Nanobody design against a putative phytoene synthase from Babesia ovis

The starting design was a 118-residue nanobody that sat against a helical surface of the putative phytoene synthase of Babesia ovis. All structures and binding outcomes here were predicted from modeled complexes, not measured.

Target sequence: MRIIGISSDEQIALGYVTNRSKYLLERLKAVEAMFNENVHRGIHELALTFKTMIYSILSCYKLVFGSVDANLRCHMRKTVFQFLAILKQSIETAPKSQLLPKHLAEIKQEMQEISHSFETFGLSFAPLLQEVFAT

Starting nanobody: QVQLVEYGGGSVQAGGYLRLSCVASGSTSSIYWMGWYRQAPGKERELVASIDSGGETDYADSVKGRFTISRDNAKNTVYLQMNSLKPEDTAVYYCAADIISLTGETYWGQGTQVTVSS

Predicted complex (target, then binder):
């Protein structure tokens, strides 16, 4: 019998991140589904949910395992990309009356601040924001 | 739709060097991360090196100091310079690209063989 070599810490860590990322995505979709007449407020709540959960995942991982390696960072980056896709879709589908240029400027600033707060984990995404706001 | 094509694989002796390239085509404006993976016979595919649109790089511990990833945004091409090659670097090397997408889909090349003989 050959048991696949257990890098049990790596497999546990990957499972943790995968499960938390799936939960994050479900939460983001739930927040998006609750958008009503105030898309700007809804996008702010979406961004806050994203920031809080990603930071929690990375901070807990770093406490348990000491660092975030390249494989794990790559995995988290895919979750960041999925968030950015949700954000882009929310901006593109919003009625113009609900998402004025001043609202877009505020959202962009908030995303830049969130991106900056991720720098300690190597997960800054500020360069990607041009794709999100290129409407 | 993104297509990736790898070039530069081959056979070298231990201590040698190779340079791989990966050319992206199609809807390349949406690509914000590219990387190299490798898969040796009987082993799982593993990340070797990556580079994002801002130029930030990342490396597997097994290749740090020996491999360098770089890219040319104008040509939508990433490169992997592989120095001080060892027999354990023998694998099929795959180029990968991630886009901003709801599904988190990764695009893959068909792979290029690198063989390092002792």
């Amino acid at each position: 019998m050959r048991i696949i070599g257990i890098s049990s810490d790596e497999q546990i860590a990957l499972g943790y991140v995968t499960n938390r990322s799936k939960y994050l995505l479900e939460r983001l979709k739930a927040v998006e589904a609750m958008f009503n007449e105030n898309v700007h407020r809804g996008i702010h709540e979406l961004a806050l949910t994203f920031k809080t959960m990603i930071y929690s995942i990375l901070s807990c991982y770093k406490l348990v395992f000491g660092s975030v390696d390249a494989n794990l960072r790559c995995h988290m980056r895919k979750t960041v990309f999925q968030f950015l896709a949700i954000l882009k879709q929310s901006i593109e589908t919003a009625p113009k009356s609900q998402l004025l240029p001043k609202h877009l400027a505020e959202i962009k600033q908030e995303m830049q601040e969130i991106s900056h707060s991720f720098e300690t984990f190597g997960l800054s995404f500020a360069p990607l924001l041009q794709e999100v706001f290129a409407t | 739709q993104v297509q990736l094509v790898e070039y530069g694989g081959g056979s070298v002796q231990a201590g040698g060097y190779l340079r791989l390239s990966c050319v992206a085509s199609g809807s390349t404006s949406s690509i914000y991360w590219m990387g190299w993976y490798r898969q040796a016979p009987g082993k799982e595919r593993e990340l070797v090196a990556s580079i994002d649109s801002g130029g930030e790089t990342d490396y597997a511990d097994s290749v740090k100091g020996r491999f360098t990833i770089s890219r040319d945004n104008a040509k939508n091409t990433v490169y992997l310079q592989m120095n001080s090659l060892k027999p354990e670097d023998t694998a099929v090397y795959y180029c990968a690209a991630d886009i901003i997408s709801l599904t988190g889909e990764t695009y893959w090349g068909q792979g290029t063989q690198v063989t390092v003989s002792s």

Numbering runs sequentially along each chain, not by an antibody scheme. In CDR1, Tyr32 lay against target Leu128 and Glu131, and Trp33 against target Cys74, Arg77 and Phe81. Framework Leu47 and CDR2 Asp58 met the target around Ala70, while CDR3 ran along it from Lys78 to Ile86. Each step was made on the best design so far, called the reference, and compared with it.

Step 1 was Asp58→Ser, replacing an aspartate that rested on target Ala70 and formed a salt bridge with Arg73. In a word, the prediction was worse. The serine variant could not be placed reliably, but losing the charge pair was a likely cause.

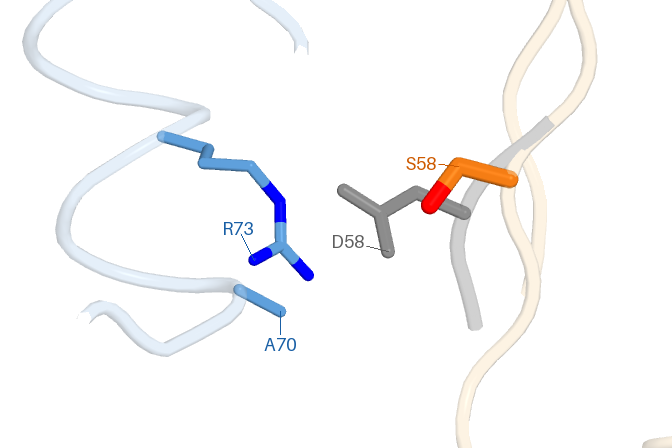
Asp58→Ser, with the old side chain in gray, the new one in orange, and target Ala70 and Arg73 in blue. Dashes in these pictures mark polar contacts in a single prediction; some don't hold up in repeat predictions, and the text doesn't count them.

Step 2, Glu56→Gly, removed a CDR2 side chain with no consistent target contact. Carrying it, the binder was about unchanged in predicted binding, and the reference stayed. Glycine made no lasting contact either, suggesting that the position contributed little.

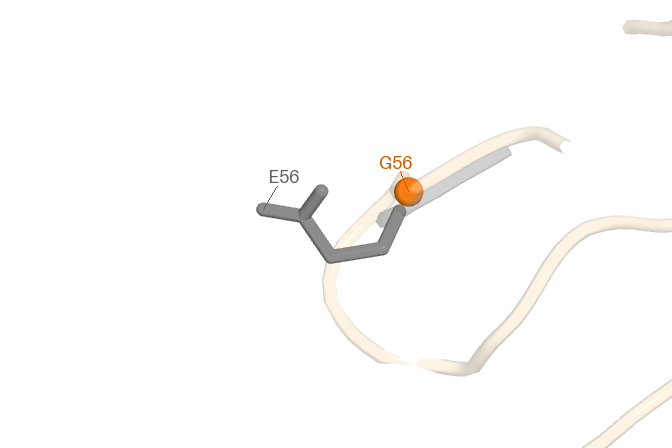
Glu56→Gly, with no target residue near enough to show.

Step 3 combined Asp98→His and Thr103→Tyr in CDR3. Asp98 had leaned on target Lys78 and Phe81, and Thr103 had grazed Gln82. Per the model, binding moved downward. No dependable pose emerged; either larger side chain may have fitted poorly.

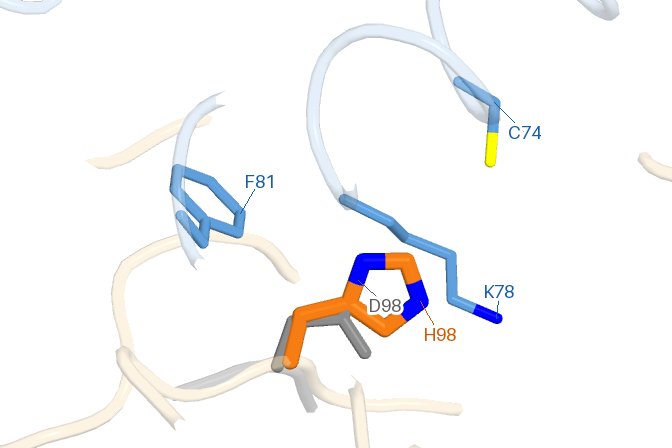
Asp98→His beside target Cys74, Lys78 and Phe81.

Step 4 tried Thr103→Asn alone, at that same glancing contact with target Gln82. Predicted affinity improved, and this became the reference. Asn103 still only brushed Gln82, but binder Ile100 gained packing against target Phe81, so the benefit may have come from how the loop settled.

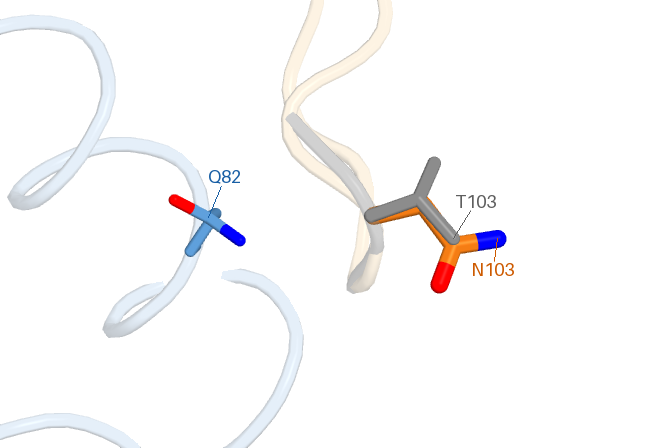
Thr103→Asn beside target Gln82.

Step 5 paired Tyr32→Lys with Ile99→Arg. Tyr32 had contacted target Phe81, Leu128 and Glu131, hydrogen-bonding to the glutamate, while CDR3 Ile99 had skimmed Phe81. The predicted result, in short, was better, and both substitutions were kept. Lys32 still lay on Phe81 and Leu128 and now formed a salt bridge with Glu131; Arg99 remained peripheral. Lysine's hydrocarbon stem and charged tip plausibly suited a hydrophobic patch bordered by an acid, though neither substitution could be credited alone.

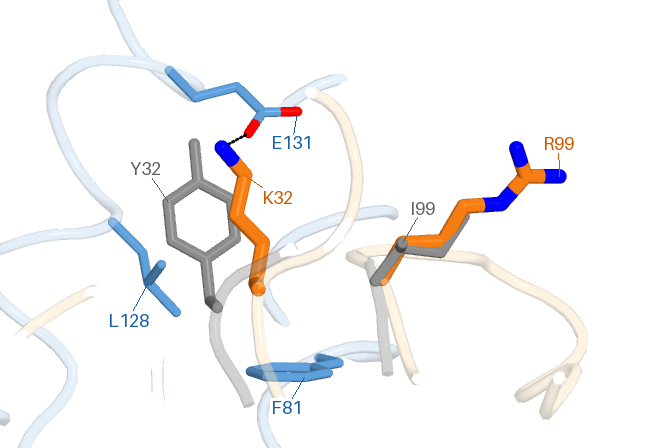
Tyr32→Lys and Ile99→Arg with target Phe81, Leu128 and Glu131.

Step 6, Tyr59→His, changed a CDR2 residue that just reached target Ala70. With it, the binder was severely impaired in predicted binding. His59 lightly touched Ala70 and Arg73, and binder Asp98 gained a salt bridge to target Lys78. These contacts did not explain the drop.

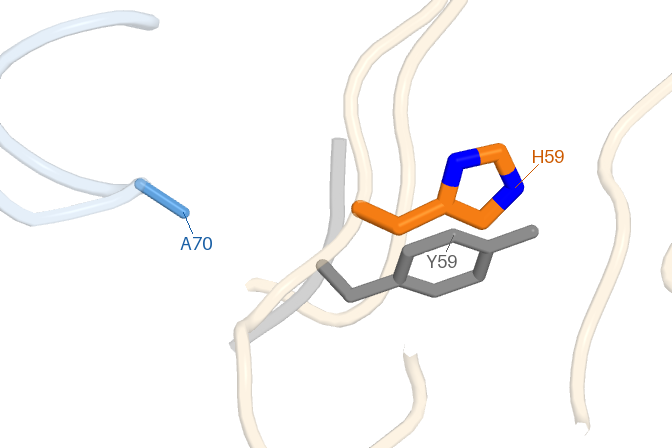
Tyr59→His near target Ala70.

Step 7 joined Asp98→Ser and Leu102→Glu. Asp98 had rested on target Lys78 and Phe81; CDR3 Leu102 had covered target Ala85 and Ile86, with a backbone hydrogen bond to Gln82. Modeled binding moved neither clearly up nor down, and the pair was not kept. Ser98 retained only Phe81. Glu102 preserved the leucine's contacts despite approaching the like charge of target Glu32, perhaps because its stem could do some of the same packing.

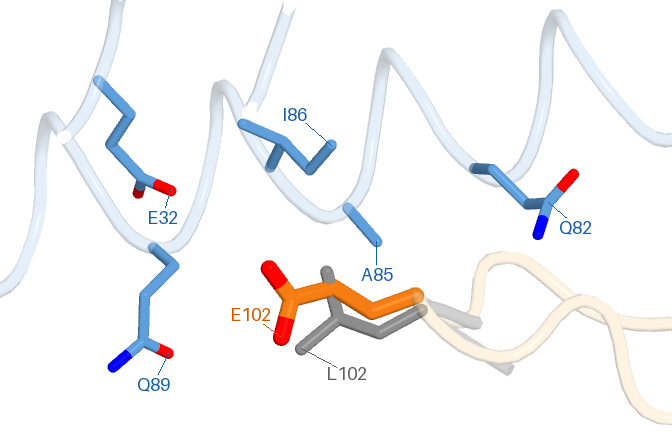
Leu102→Glu among target Glu32, Gln82, Ala85, Ile86 and Gln89.

Step 8 was Ser101→Val, at a CDR3 serine in slight contact with target Phe81, Gln82 and Ala85. Predicted affinity was badly compromised. The binder shifted, leaving Val101 grazing only Gln82. Binder Asp52 reached target Phe81 and Asp98 paired with Lys78, but Lys32 lost Leu128, and Trp33 lost Arg77 and Phe81. The original pose may have had no room for a branched side chain here.

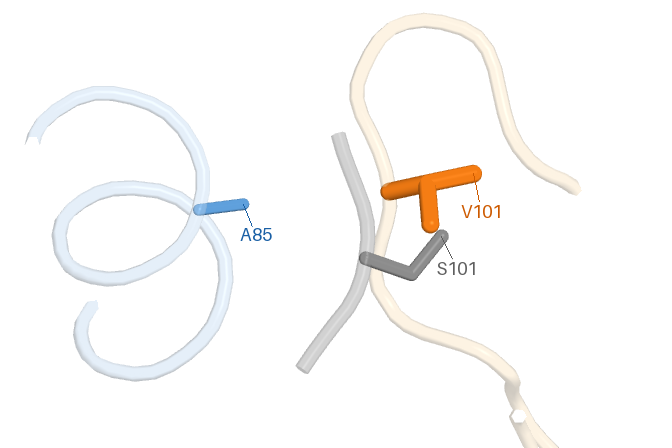
Ser101→Val near target Ala85.

Step 9, Asp58→Phe, returned to the aspartate that met target Ala70 and Arg73. Summed up briefly, the prediction was far worse. In a shifted pose, the ring lay on target Ala70, Asn71 and Cys74, while binder Trp33 lost Cys74 and Leu47 lost Ala70. As with serine, the missing negative charge probably mattered, and the bulk may have added to the cost.

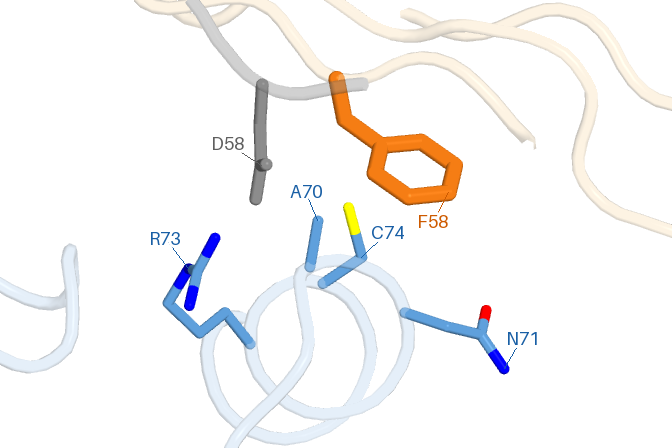
Asp58→Phe with target Ala70, Asn71, Arg73 and Cys74.

Step 10 made Leu102→Phe, where leucine sat over target Ala85 and Ile86 and had its backbone bond to Gln82. Carrying the ring, the binder was greatly impaired in computed binding. Its placement was uncertain, so a poor fit of the larger, rigid side chain was only a possible explanation.

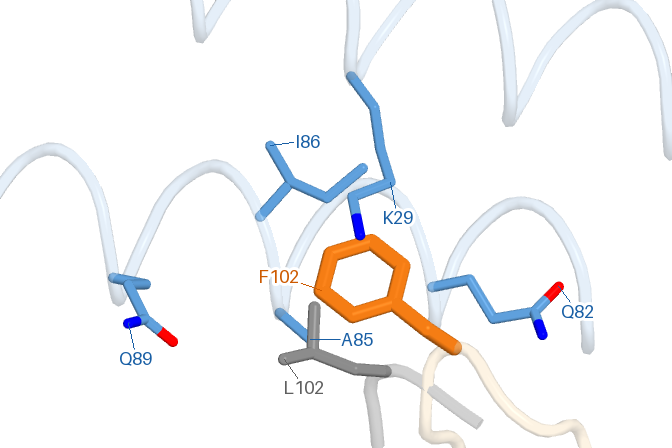
Leu102→Phe among target Lys29, Gln82, Ala85, Ile86 and Gln89.

Step 11 combined Leu102→Glu, at the same leucine, with Gly104→Ser, at a CDR3 glycine that skimmed target Lys78 and Gln82. Per the model, binding moved sharply downward. The pose changed: Glu102 traded the leucine's contacts for a salt bridge with target Lys29, and Ser104 brushed only Lys78. Binder Asp52 gained target Phe81 and Ile100 gained Lys78, but Lys32 came off Leu128, and Trp33 off Arg77 and Phe81. Glu102 had been tolerated alongside Ser98, so losing the flexible glycine may have mattered, although it was not tested alone.

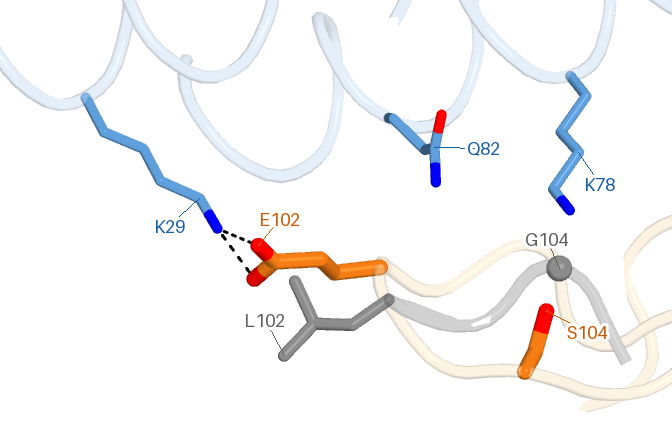
Leu102→Glu and Gly104→Ser with target Lys29, Lys78 and Gln82, the old binder overlaid on the new pose.

Step 12, Arg99→Ser, shortened a residue that scarcely reached target Phe81. Predicted affinity was compromised. Serine kept that faint contact, and binder Leu47 gained a backbone hydrogen bond to target Asn71. Neither explained the loss; arginine may have helped through loop shape or longer-range electrostatics.

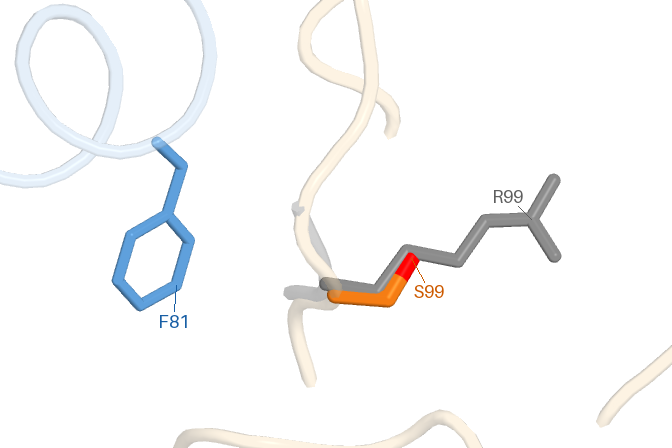
Arg99→Ser near target Phe81.

Step 13 was Trp33→Asp, replacing the ring that lay across target Cys74, Arg77 and Phe81. In a word, the modeled outcome was better, and this became the reference. Asp33 gave up Cys74 but stayed against Arg77 and Phe81, adding a salt bridge to the arginine, while binder Ile100 gained contact with target Glu131. Matching the charge of Arg77 was probably worth more than covering it with a large aromatic group.

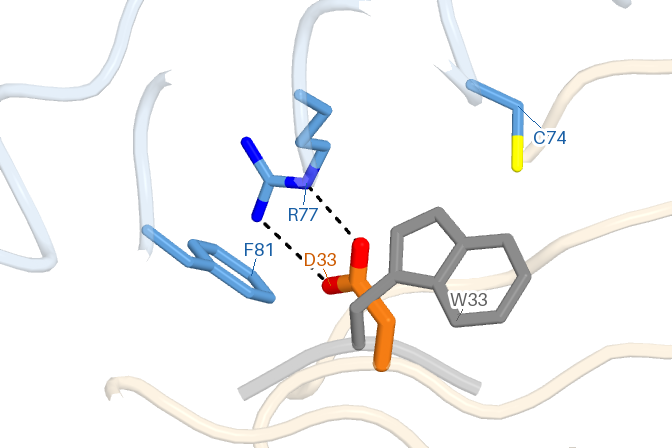
Trp33→Asp with target Cys74, Arg77 and Phe81.

Step 14 paired Asp58→Glu with Tyr59→Trp. Asp58 had met target Ala70 and Arg73, and Tyr59 had grazed Ala70. Carrying both, the binder was essentially unchanged in predicted binding, so the reference stood. Glu58 kept the salt bridge and lay against Ala70, Arg73 and Cys74, while Trp59 remained marginal. Conserving an acid and a large aromatic ring apparently sufficed.

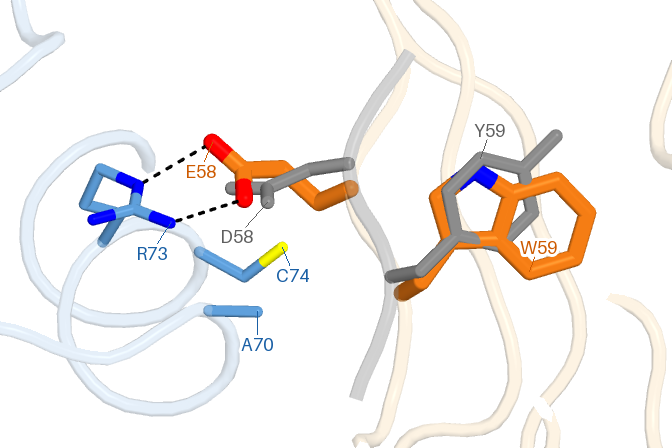
Asp58→Glu and Tyr59→Trp with target Ala70, Arg73 and Cys74.

Step 15, Glu56→Phe, revisited the glutamate that had no stable target partner. Computed binding moved neither up nor down appreciably, and the substitution was dropped. Binder Ile100 lost its contact with target Glu131, and the new ring found no partner, which likely explained why it added nothing.

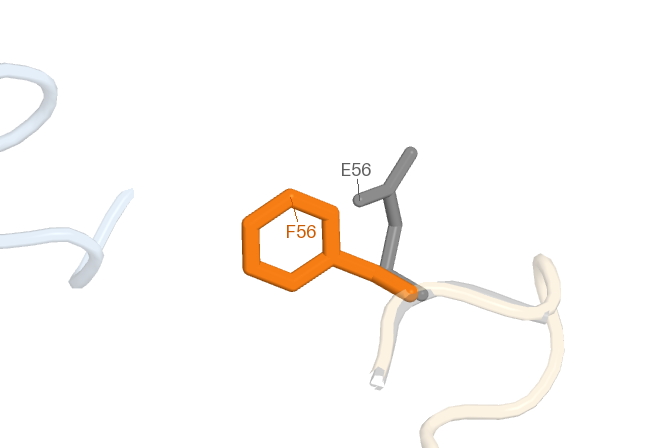
Glu56→Phe, with no target residue within drawing range.

Step 16 made Asp52→Ala in CDR2, where the aspartate formed a salt bridge with target Arg77. Predicted affinity was about unaltered, and the reference stayed. Alanine hardly reached the arginine. Binder Asp33 also paired with Arg77, which may have made this acid dispensable.

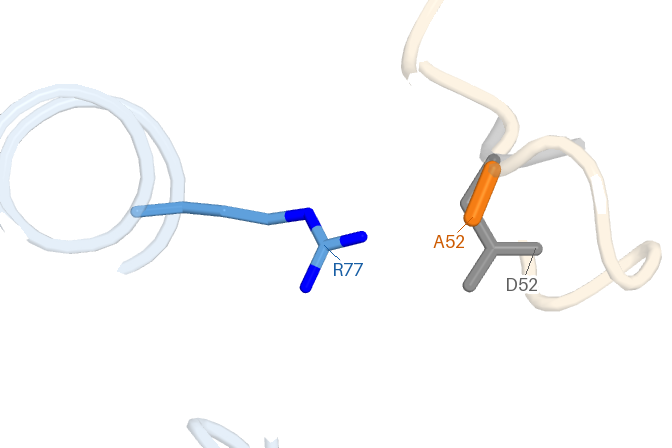
Asp52→Ala beside target Arg77.

Step 17 combined Gly54→Asn and Glu56→Phe, at CDR2 positions without persistent target contacts. The prediction could be summed up as neutral, and neither was kept. Asn54 just reached target Pro127 and Phe56 again found nothing, so both seemed too peripheral to matter.

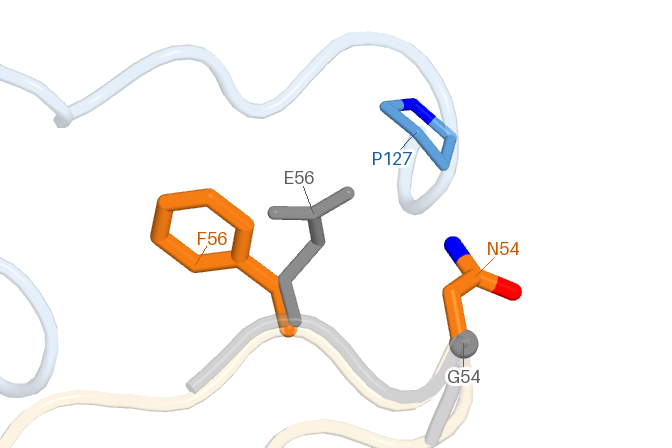
Gly54→Asn and Glu56→Phe with target Pro127.

Step 18, Asp52→Pro, again replaced that salt-bridge partner of target Arg77. With proline, the binder was about level with the reference in predicted binding, and the substitution was not kept. Pro52 rested against Arg77, while binder Asp33 lost its packing there and Ile100 lost target Glu131. As with alanine, the charge at position 52 appeared unnecessary in this background.

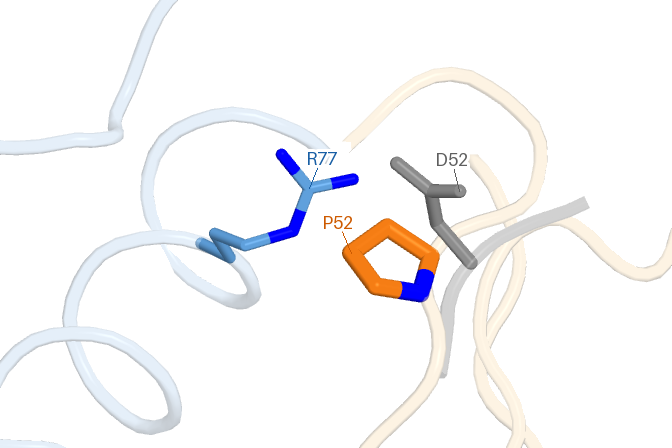
Asp52→Pro beside target Arg77.

The best design overall came from step 13 and carried Tyr32→Lys, Trp33→Asp, Ile99→Arg and Thr103→Asn. It was predicted to bind far better than the start, with a confidently modeled interface.

Final nanobody: QVQLVEYGGGSVQAGGYLRLSCVASGSTSSIKDMGWYRQAPGKERELVASIDSGGETDYADSVKGRFTISRDNAKNTVYLQMNSLKPEDTAVYYCAADRISLNGETYWGQGTQVTVSS

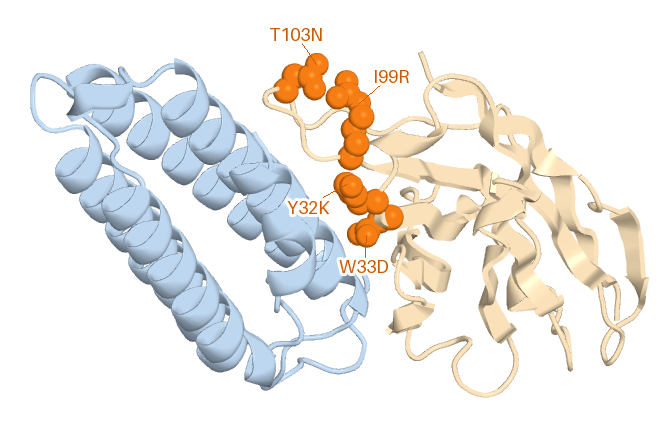
The final complex, with the target in pale blue, the binder in pale orange and the side chains changed from the start as orange spheres.

For this target, the predictions favored packing around its Phe81 together with complementary charges nearby: binder Lys32 for target Glu131, Asp33 for Arg77, and an acid at position 58 for Arg73. Aliphatic side chains covered the hydrophobic stretches, with binder Leu47 on target Ala70 and Cys74, Ile100 on Phe81, Leu84 and Ala85, and Leu102 on Ala85 and Ile86. Binder Asp98 lay against target Lys78 and Phe81, and Thr106 hydrogen-bonded to Lys78. Binder Arg99 and Asn103 were favored despite little direct contact, whereas positions 54 and 56, and 52 with Asp33 present, tolerated the changes tried.

The predictions disfavored removing the binder's acid at 58, or placing histidine at 59, valine at 101 or phenylalanine at 102, as well as the pairs His98 with Tyr103 and Glu102 with Ser104. Whenever a substitution shifted the pose and cost CDR1 some of its packing, the contacts gained elsewhere did not rescue predicted binding.